A minibinder against a glycosyltransferase 2-like domain

A protein surface that mixes aromatic and aliphatic side chains with charged ones sets a double problem. A partner must cover the nonpolar groups closely, yet compensate any polar group from which it strips water. The site considered here, on a glycosyltransferase 2-like domain-containing protein, was such a surface, built mainly from helices and loops.

The target sequence was: MARGDFVAILNSDDIYTLNRLDRLVAMQKETGAQCLFTDVVPISDSGAEFVVPAFGWNLWHQKNRNFYAQCGDLYTAFLKGNFMVTTSNLFMTAQAVQKVGKFCSLCYLHDYDFIFRMMLAFPGQVHYLQDEKLLYYRIHDGNTLGEAFPISVFA

The starting binder, 87 residues long, was: DLVDELDDEIRQILEDLGFDDDDEGESAEDVYRLLRQFLRAAIRFMRRKKRDPKLEFDGPDLDQTPSEREKEAFNAVFRLAEDAVER

Computed backbone of the complex, before any changes:
């Protein structure tokens, strides 16, 4: 049975944009990256976008994105915080999933742990699609407790 | 490897902040492993900062997801990297 060339993850609380997977496949082919992620749009429980720049989450996200723009290096940028935000933002080759393995047991830091392990395993092969907002991230008290579903993607 | 040379210091930081393998919900070993990865990145940054002093960074600004104890651990490890490279 054929397995997908890529693996994406989708938490039950989050939503992909309609073009997310097509855009990530195209960018992966262009860059050869082993792992890709994008910018996100925070949304409420009802799906309304949090658009106010002075909203605390938006301030935090923008500060992280500014630090990446300043340093130009993901490994350095992740020192400031996990601006990948959610495991739903991961798009990976099957090879990368096999090499890096499982998420750890940490309730709130498992995605932060995972992206560091990914960057260590594949130096220079994690690609951030800066300014491309291809994921809606739902903010509520239980985000880290949501279910996650791997998605196989054929290219 | 400077991360390996500083391993005792990472373990001391965890001990000082009260991380314990008996803690429910959070594995001290998983926190330790993450802090080693973070230390590796921080050392690389500090070496880059020595070569490019225009690069500015005030330290970690983790969101509300980590506990205060976890935030303190990341700040302490970041300072550990700074001290080790500045020598």
């Amino acid at each position: 049975m054929a397995r997908g060339d890529f693996v994406a993850i989708l938490n039950s609380d989050d939503i992909y944009t309609l073009n997310r997977l097509d855009r990530l496949v195209a960018m992966q082919k262009e860059t050869g990256a082993q792992c890709l992620f994008t910018d996100v749009v925070p949304i409420s429980d009802s799906g309304a976008e949090f658009v106010v720049p002075a909203f605390g989450w938006n301030l935090w996200h923008q500060k992280n994105r500014n630090f990446y723009a300043q340093c130009g290096d993901l490994y350095t940028a992740f020192l400031k915080g996990n601006f990948m935000v959610t495991t739903s933002n991961l798009f990976m080759t099957a090879q990368a999933v096999q090499k890096v393995g499982k998420f750890c047991s940490l309730c709130y830091l498992h995605d932060y742990d995972f992206i560091f392990r990914m960057m260590l395993a594949f130096p220079g092969q994690v690609h951030y699609l800066q300014d491309e907002k291809l994921l809606y991230y739902r903010i509520h008290d239980g985000n880290t407790l949501g279910e996650a579903f791997p998605i196989s993607v054929f290219a | 490897d400077l991360v390996d040379e500083l391993d005792d210091e990472i373990r001391q930081i965890l001990e000082d902040l009260g991380f314990d393998d008996d803690d429910e919900g959070e594995s001290a070993e998983d926190v330790y492993r993450l802090l080693r990865q973070f230390l590796r990145a921080a050392i690389r940054f500090m070496r880059r900062k020595k070569r490019d002093p225009k690069l500015e960074f005030d330290g970690p600004d983790l969101d509300q997801t980590p506990s205060e104890r976890e935030k303190e651990a990341f700040n302490a490890v970041f300072r550990l990297a700074e001290d080790a490279v500045e020598r």

All structures and changes in binding described here were computed, and none was measured in the laboratory. In the starting model, the binder met the target through its second helix, the following loop and part of its third helix. Each trial altered the incumbent, the best design up to that point.

The first trial made A41W in the second helix, where the binder's alanine lay against target Tyr75, Leu79 and Phe116. The mutant was predicted to bind far less avidly than the incumbent. The binder adopted a different pose, with the tryptophan on target Tyr112. Presumably an indole could not fit the space that had held a methyl group.

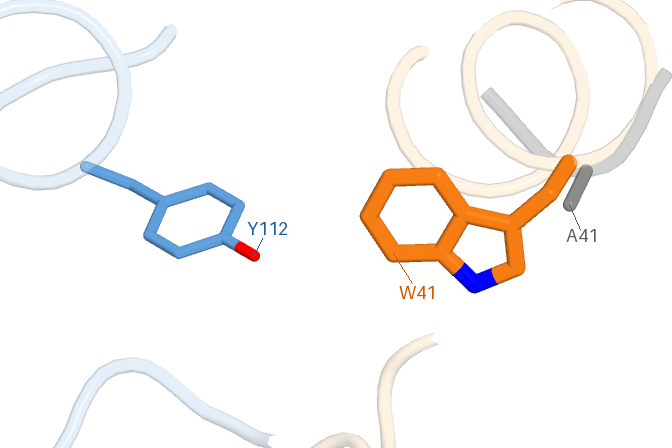
A41W near target Tyr112, with the old binder laid onto the new pose; the old side chain is gray, the new one orange and target residues blue. In every panel, a dashed line is a polar contact in that particular model; some don't hold up in repeat predictions, and the text doesn't count them.

The second trial combined D30A, A41N, R44E and F45Y. Besides the contacts of Ala41, these involved binder Asp30 on target Leu106, binder Arg44 on target Asp73 and Tyr75, and binder Phe45 on target Thr76 and Leu79. Computed binding trailed that of the incumbent. In an altered pose, the tyrosine met target Tyr112, and the other three new residues found no lasting contact. Reversing the charge opposite target Asp73 may have contributed, but no substitution could be singled out.

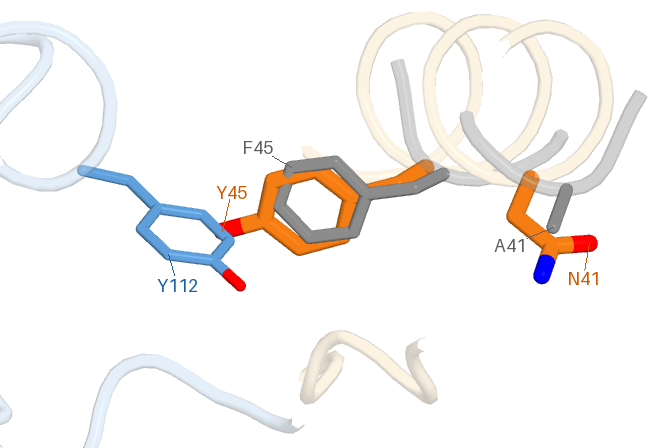
F45Y and A41N with target Tyr112, the old binder superposed on the new pose.

The third trial, F45W, enlarged the binder ring that rested on target Thr76 and Leu79. The prediction was for a much looser complex. The pose shifted, the tryptophan only grazed target Asn82 and Asp111, and binder Arg33 lost its salt bridge to target Asp113. Aromatic character alone was apparently insufficient, and the size or shape of the ring seemed to matter.

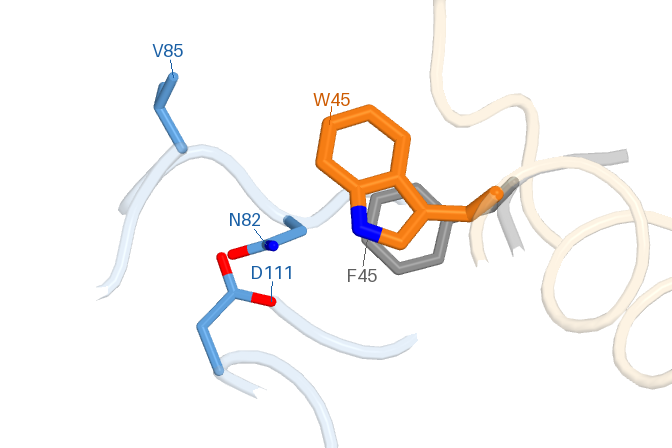
F45W with target Asn82, Val85 and Asp111, the old binder superposed on the new pose.

The fourth trial joined E26R, R40K and R44K to A41W. Binder Glu26 had skirted target Leu106 to Tyr108, binder Arg40 had lain on target Leu120, and binder Ala41 and Arg44 had shared target Tyr75. Once these substitutions were in the sequence, predicted affinity was far lower. The pose changed, and among the new residues only the tryptophan held a contact, again with target Tyr112. A41W alone had behaved similarly, so little could be learned about its companions.

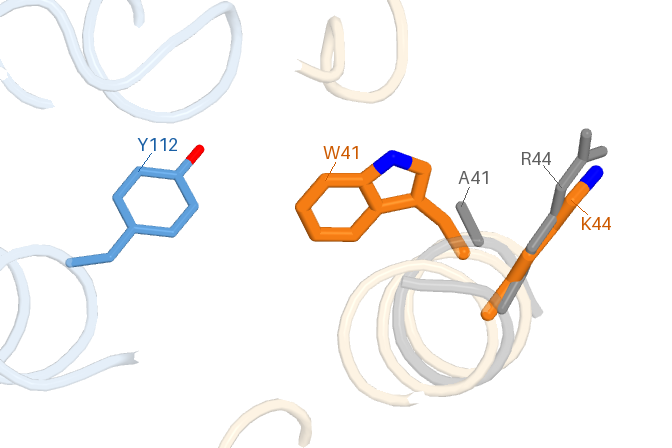
A41W and R44K with target Tyr112, the old binder superposed on the new pose.

The fifth trial, F38Y, added a hydroxyl to a ring of the binder's second helix that touched target Leu79. With it in place, the binder was expected to bind better, and the variant became the incumbent. Tyr38 kept the old contact, reached target Phe116 and formed a hydrogen bond to the backbone of target Leu79. The likely advantage was that tyrosine could satisfy a main-chain polar group while preserving the nonpolar packing.

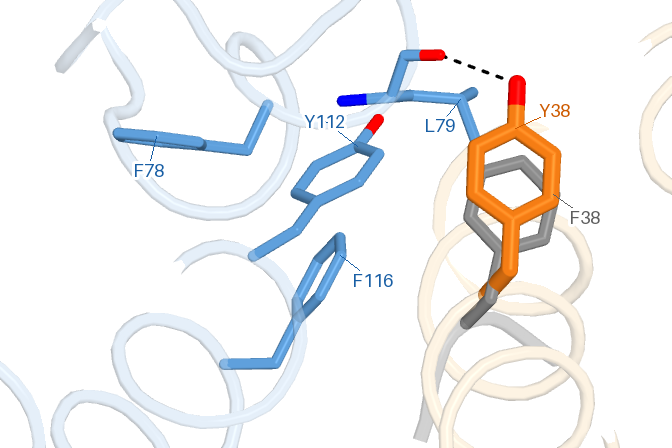
F38Y among target Phe78, Leu79, Tyr112 and Phe116.

The sixth trial made F57K in the loop after the second helix, where the phenylalanine lay against target Phe67, Leu79 and Lys80. The mutant was modelled as binding less avidly than the incumbent. The lysine made no persistent contact, although binder Glu26 now met target Leu106. Lost nonpolar packing was a probable cause, perhaps compounded by a positive charge near target Lys80.

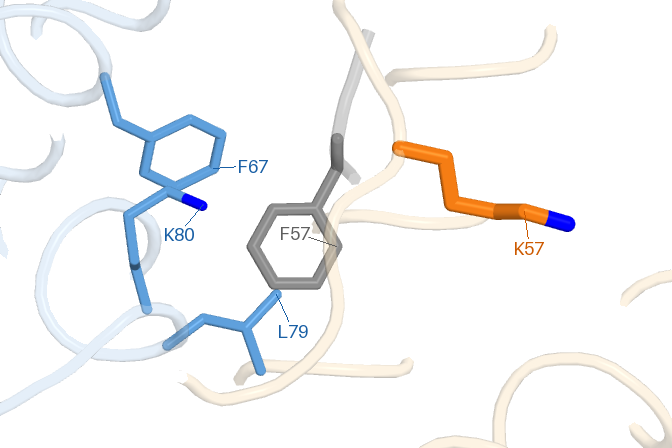
F57K with target Phe67, Leu79 and Lys80.

The seventh trial combined L34G, R44A, L62V and E70D. Binder Leu34 had sat among target Leu109, Tyr112, Asp113 and Phe116, while binder Arg44, Leu62 and Glu70 had partners in target Asp73, Tyr112 and Leu109, respectively. Predicted binding fell far behind that of the incumbent. No reliable pose emerged, so new contacts could not be assigned. Glycine removes a side chain and tends to destabilize a helix, which made L34G a reasonable suspect, but all four residues had been shortened together.

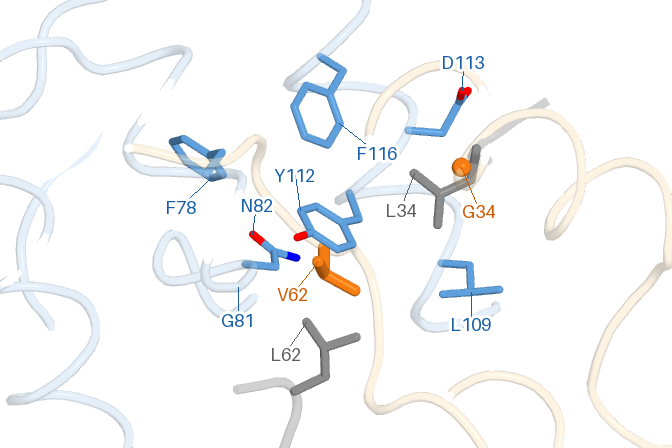
L62V and L34G laid onto the earlier pose, with target residues including Leu109, Tyr112, Asp113 and Phe116.

The eighth trial, L34E, changed only that leucine, placing a carboxylate at the position facing target Leu109, Tyr112, Asp113 and Phe116. The modelled association was much looser, and again the binder could not be placed with any certainty. Burying a charge among nonpolar groups is costly, and the like charge of target Asp113 would probably have added to the cost.

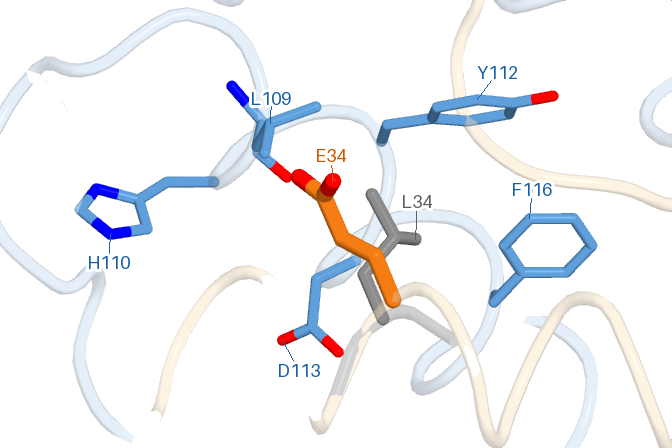
L34E laid onto the earlier pose, with target Leu109, His110, Tyr112, Asp113 and Phe116.

The ninth trial made Q37L one helical turn further along, where the binder's glutamine leaned on target Phe116. Once leucine was present, computed affinity was higher, and Q37L joined F38Y in the incumbent. The leucine touched both Phe116 and Arg117 of the target. A hydrocarbon side chain probably suited the phenyl ring and the arginine's aliphatic stem better than an amide did, and it would have been easier to desolvate.

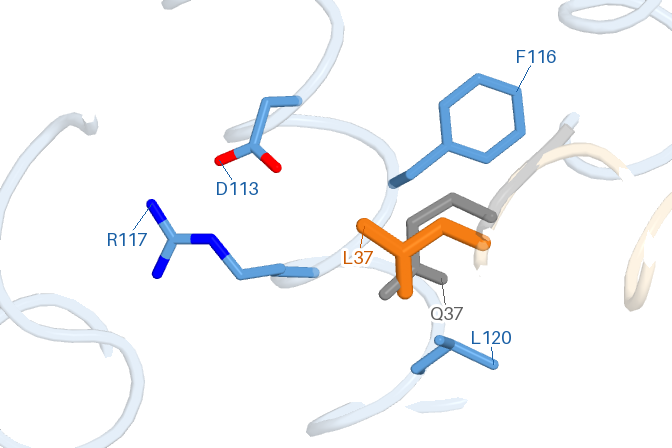
Q37L with target Asp113, Phe116, Arg117 and Leu120.

The tenth trial, Q64P, altered a binder loop residue that had no stable contact with the target. With proline in place, the binder was expected to bind about as well as before, and the incumbent stood. The proline also made no lasting contact, and the loop seemed to tolerate its restricted backbone.

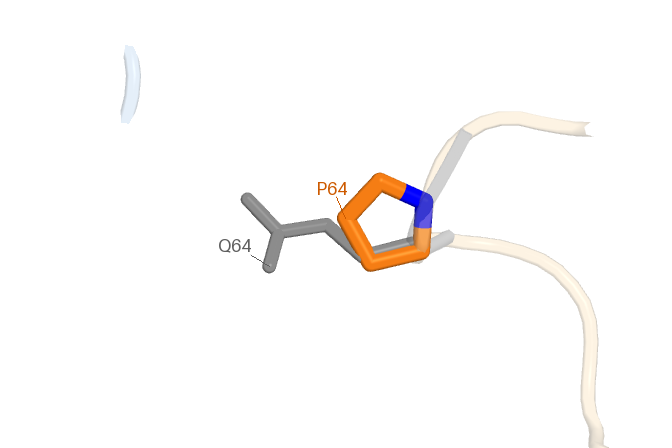
Q64P, with no target residue close enough to be drawn.

The eleventh trial, F57V, returned to the binder ring on target Phe67, Leu79 and Lys80. The mutant was predicted to bind about as avidly as the incumbent and was not retained. Valine kept only the contact with target Phe67. Set beside the lysine result, this suggested that some nonpolar contact was useful here but that an aromatic ring was dispensable.

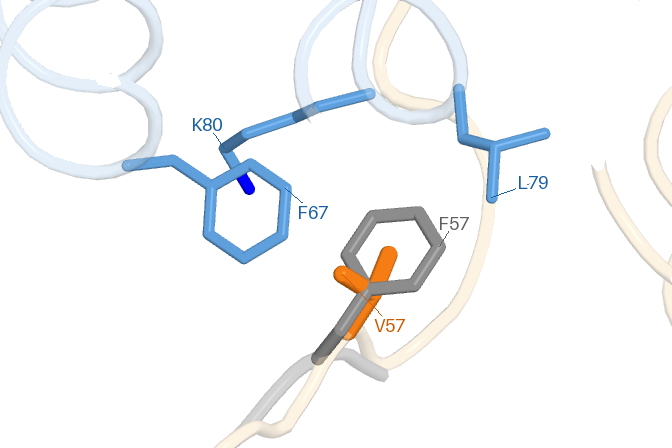
F57V with target Phe67, Leu79 and Lys80.

The twelfth trial made E56S at the neighboring loop position, which only brushed target Phe67 and Gln70. Computed binding resembled that of the incumbent, which was kept. Serine brushed the same residues, so the charge and length of this peripheral side chain appeared to matter little.

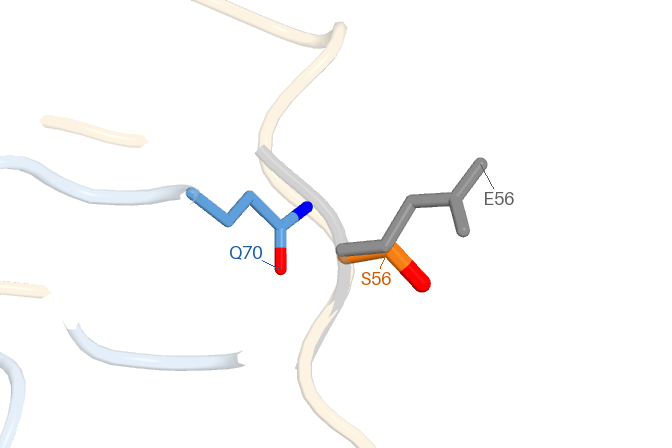
E56S beside target Gln70.

The thirteenth trial, R44I, replaced the binder arginine that formed a salt bridge with target Asp73 and lay along target Tyr75. In the prediction the variant was practically indistinguishable from the incumbent, and it was not adopted. Isoleucine kept the tyrosine contact without the bridge. Elsewhere, binder Tyr38 and Phe45 reached target Tyr112 and Phe67, respectively, and the backbone of binder Glu56 hydrogen-bonded to target Gln70, while binder Leu55 left target Cys71. Either the bridge was worth little or these adjustments offset its loss.

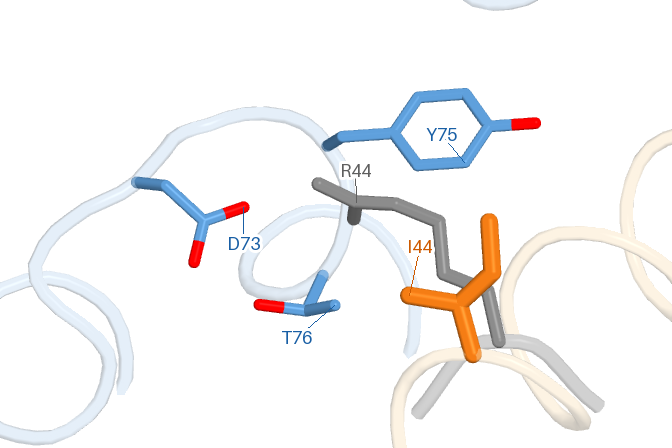
R44I with target Asp73, Tyr75 and Thr76.

The fourteenth trial combined D20E, E26D, V31L and F57L. Binder Asp20 had no regular partner, binder Glu26 and Val31 lay at the fringe of target Leu106, and binder Phe57 covered target Phe67, Leu79 and Lys80. Once all four were introduced, predicted affinity rose, and the variant became the incumbent. Leu57 preserved the phenylalanine's contacts, and binder Tyr38 gained target Tyr112. Binder Glu20 remained unengaged, Asp26 grazed target Ser105 and Cys107, and Leu31 grazed target Leu106 and Leu109. These modest changes did not clearly explain the gain or tie it to one substitution.

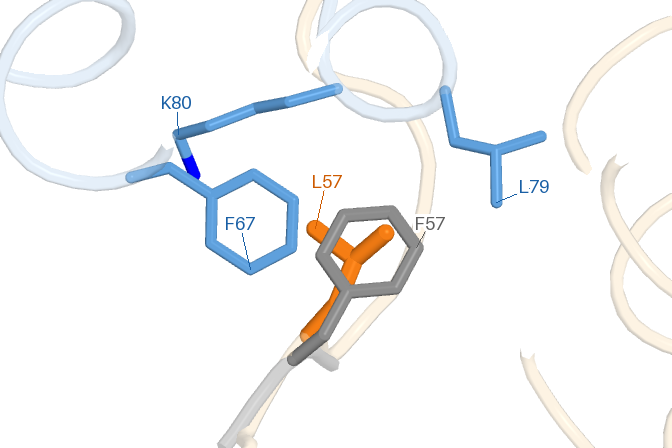
F57L with target Phe67, Leu79 and Lys80.

The fifteenth trial combined D26V, L37F, R48H and L55A. In the incumbent, binder Arg48 formed a salt bridge with target Asp73 and hydrogen bonds to target Thr76 and the Cys71 backbone. Binder Leu55 rested on target Gln70 and Cys71, binder Leu37 on target Phe116 and Arg117, and binder Asp26 was marginal. With these substitutions, the binder was expected to bind far worse. His48 held none of the arginine's interactions, Ala55 and Val26 scarcely reached the target, and Phe37 added target Leu120 to its contacts. The losses at positions 48 and 55 offered the likeliest explanation, though neither was tested alone.

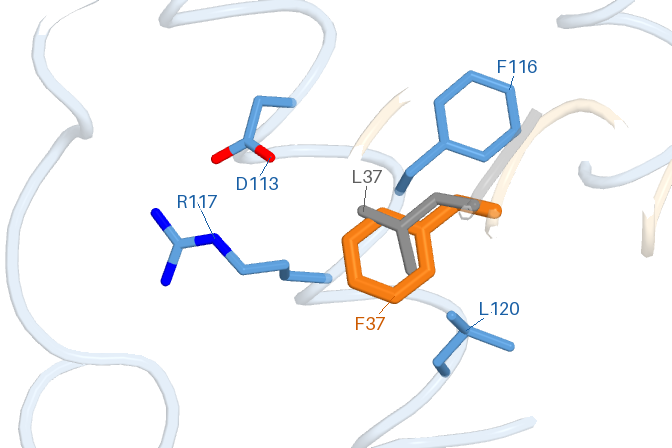
L37F with target Asp113, Phe116, Arg117 and Leu120.

The sixteenth trial, D30E, lengthened a binder aspartate that now touched target Cys104 and Leu106 and hydrogen-bonded to the side chain and backbone of target Ser105. The mutant was predicted to bind much as the incumbent did, and the aspartate stayed. Glutamate preserved these interactions and also packed against the serine, suggesting that either carboxylate could serve this target loop.

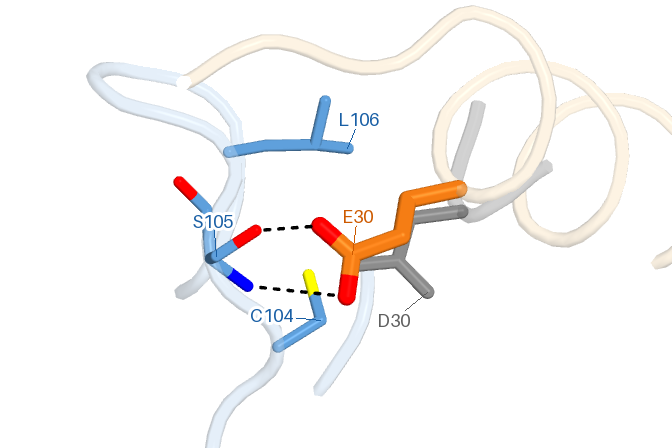
D30E with target Cys104, Ser105 and Leu106.

The seventeenth trial made L34R, where the binder's leucine lay against target Leu109, Tyr112 and Asp113. Modelled binding trailed that of the incumbent by a wide margin. The pose shifted, the arginine touched only target Asp113, without a salt bridge, and binder Asp30 lost its hydrogen bonds to target Ser105. Since both signs of charge had fared badly, the position most likely called for nonpolar packing despite the nearby acid.

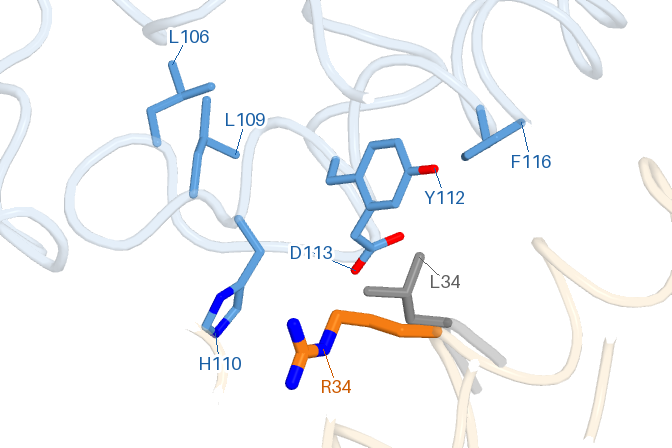
L34R with target Leu106, Leu109, His110, Tyr112, Asp113 and Phe116.

The eighteenth trial, R44Q, replaced a binder arginine that by now touched only target Tyr75. The predicted complex was neither appreciably tighter nor looser, and the incumbent remained. Glutamine kept that contact, and the backbone of binder Ala41 gained a hydrogen bond to the same tyrosine. As with isoleucine, a positive charge seemed unnecessary at position 44.

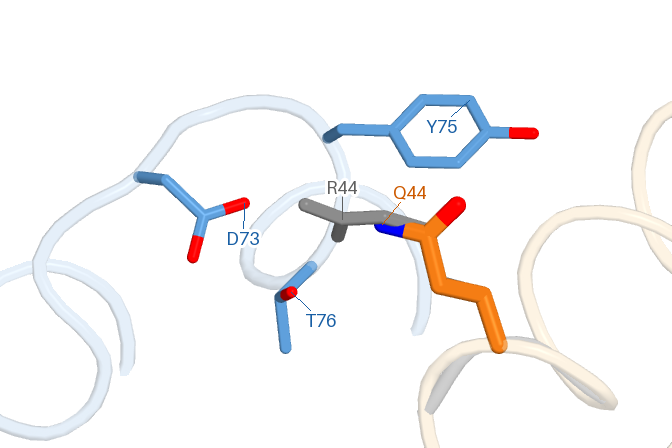
R44Q with target Asp73, Tyr75 and Thr76.

The best design overall was therefore that of the fourteenth trial, carrying D20E, E26D, V31L, Q37L, F38Y and F57L. It was predicted to bind far better than the starting design, and its interface was modelled with confidence.

Its sequence was: DLVDELDDEIRQILEDLGFEDDDEGDSAEDLYRLLRLYLRAAIRFMRRKKRDPKLELDGPDLDQTPSEREKEAFNAVFRLAEDAVER

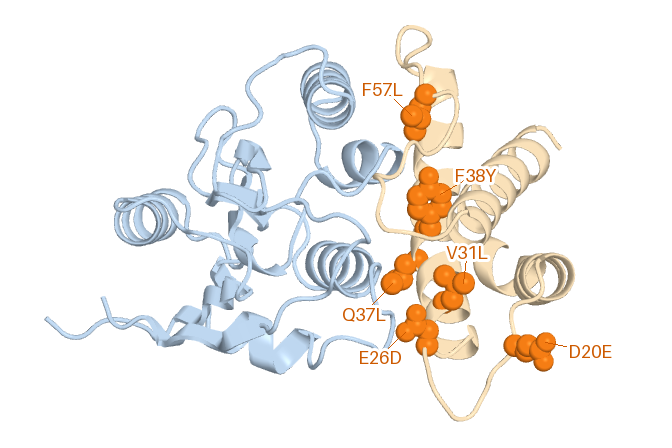
The whole final complex, with the target pale blue, the binder pale orange and the side chains that differ from the start as orange spheres.

The predictions favored a binder helix with a closely fitted, largely nonpolar face. Binder Leu34 lay on target Leu109 and Tyr112, Leu37 on target Phe116, and a small Ala41 and an aromatic Phe45 beside target Leu79. Binder Tyr38 combined packing with a hydrogen bond to the target backbone. In the binder's loop, position 57 accepted phenylalanine, valine or, in combination with other substitutions, leucine. Polar groups flanked this core, with a carboxylate at binder position 30 facing target Ser105 and binder Arg48 engaging target Cys71, Asp73 and Thr76, although the separate worth of each was not established. Binder positions 44, 56 and 64 tolerated the neutral replacements tried singly. The predictions argued against a charge of either sign at position 34, lysine at 57, tryptophan at 41 or 45 and, less certainly, giving up Arg48 and Leu55 together.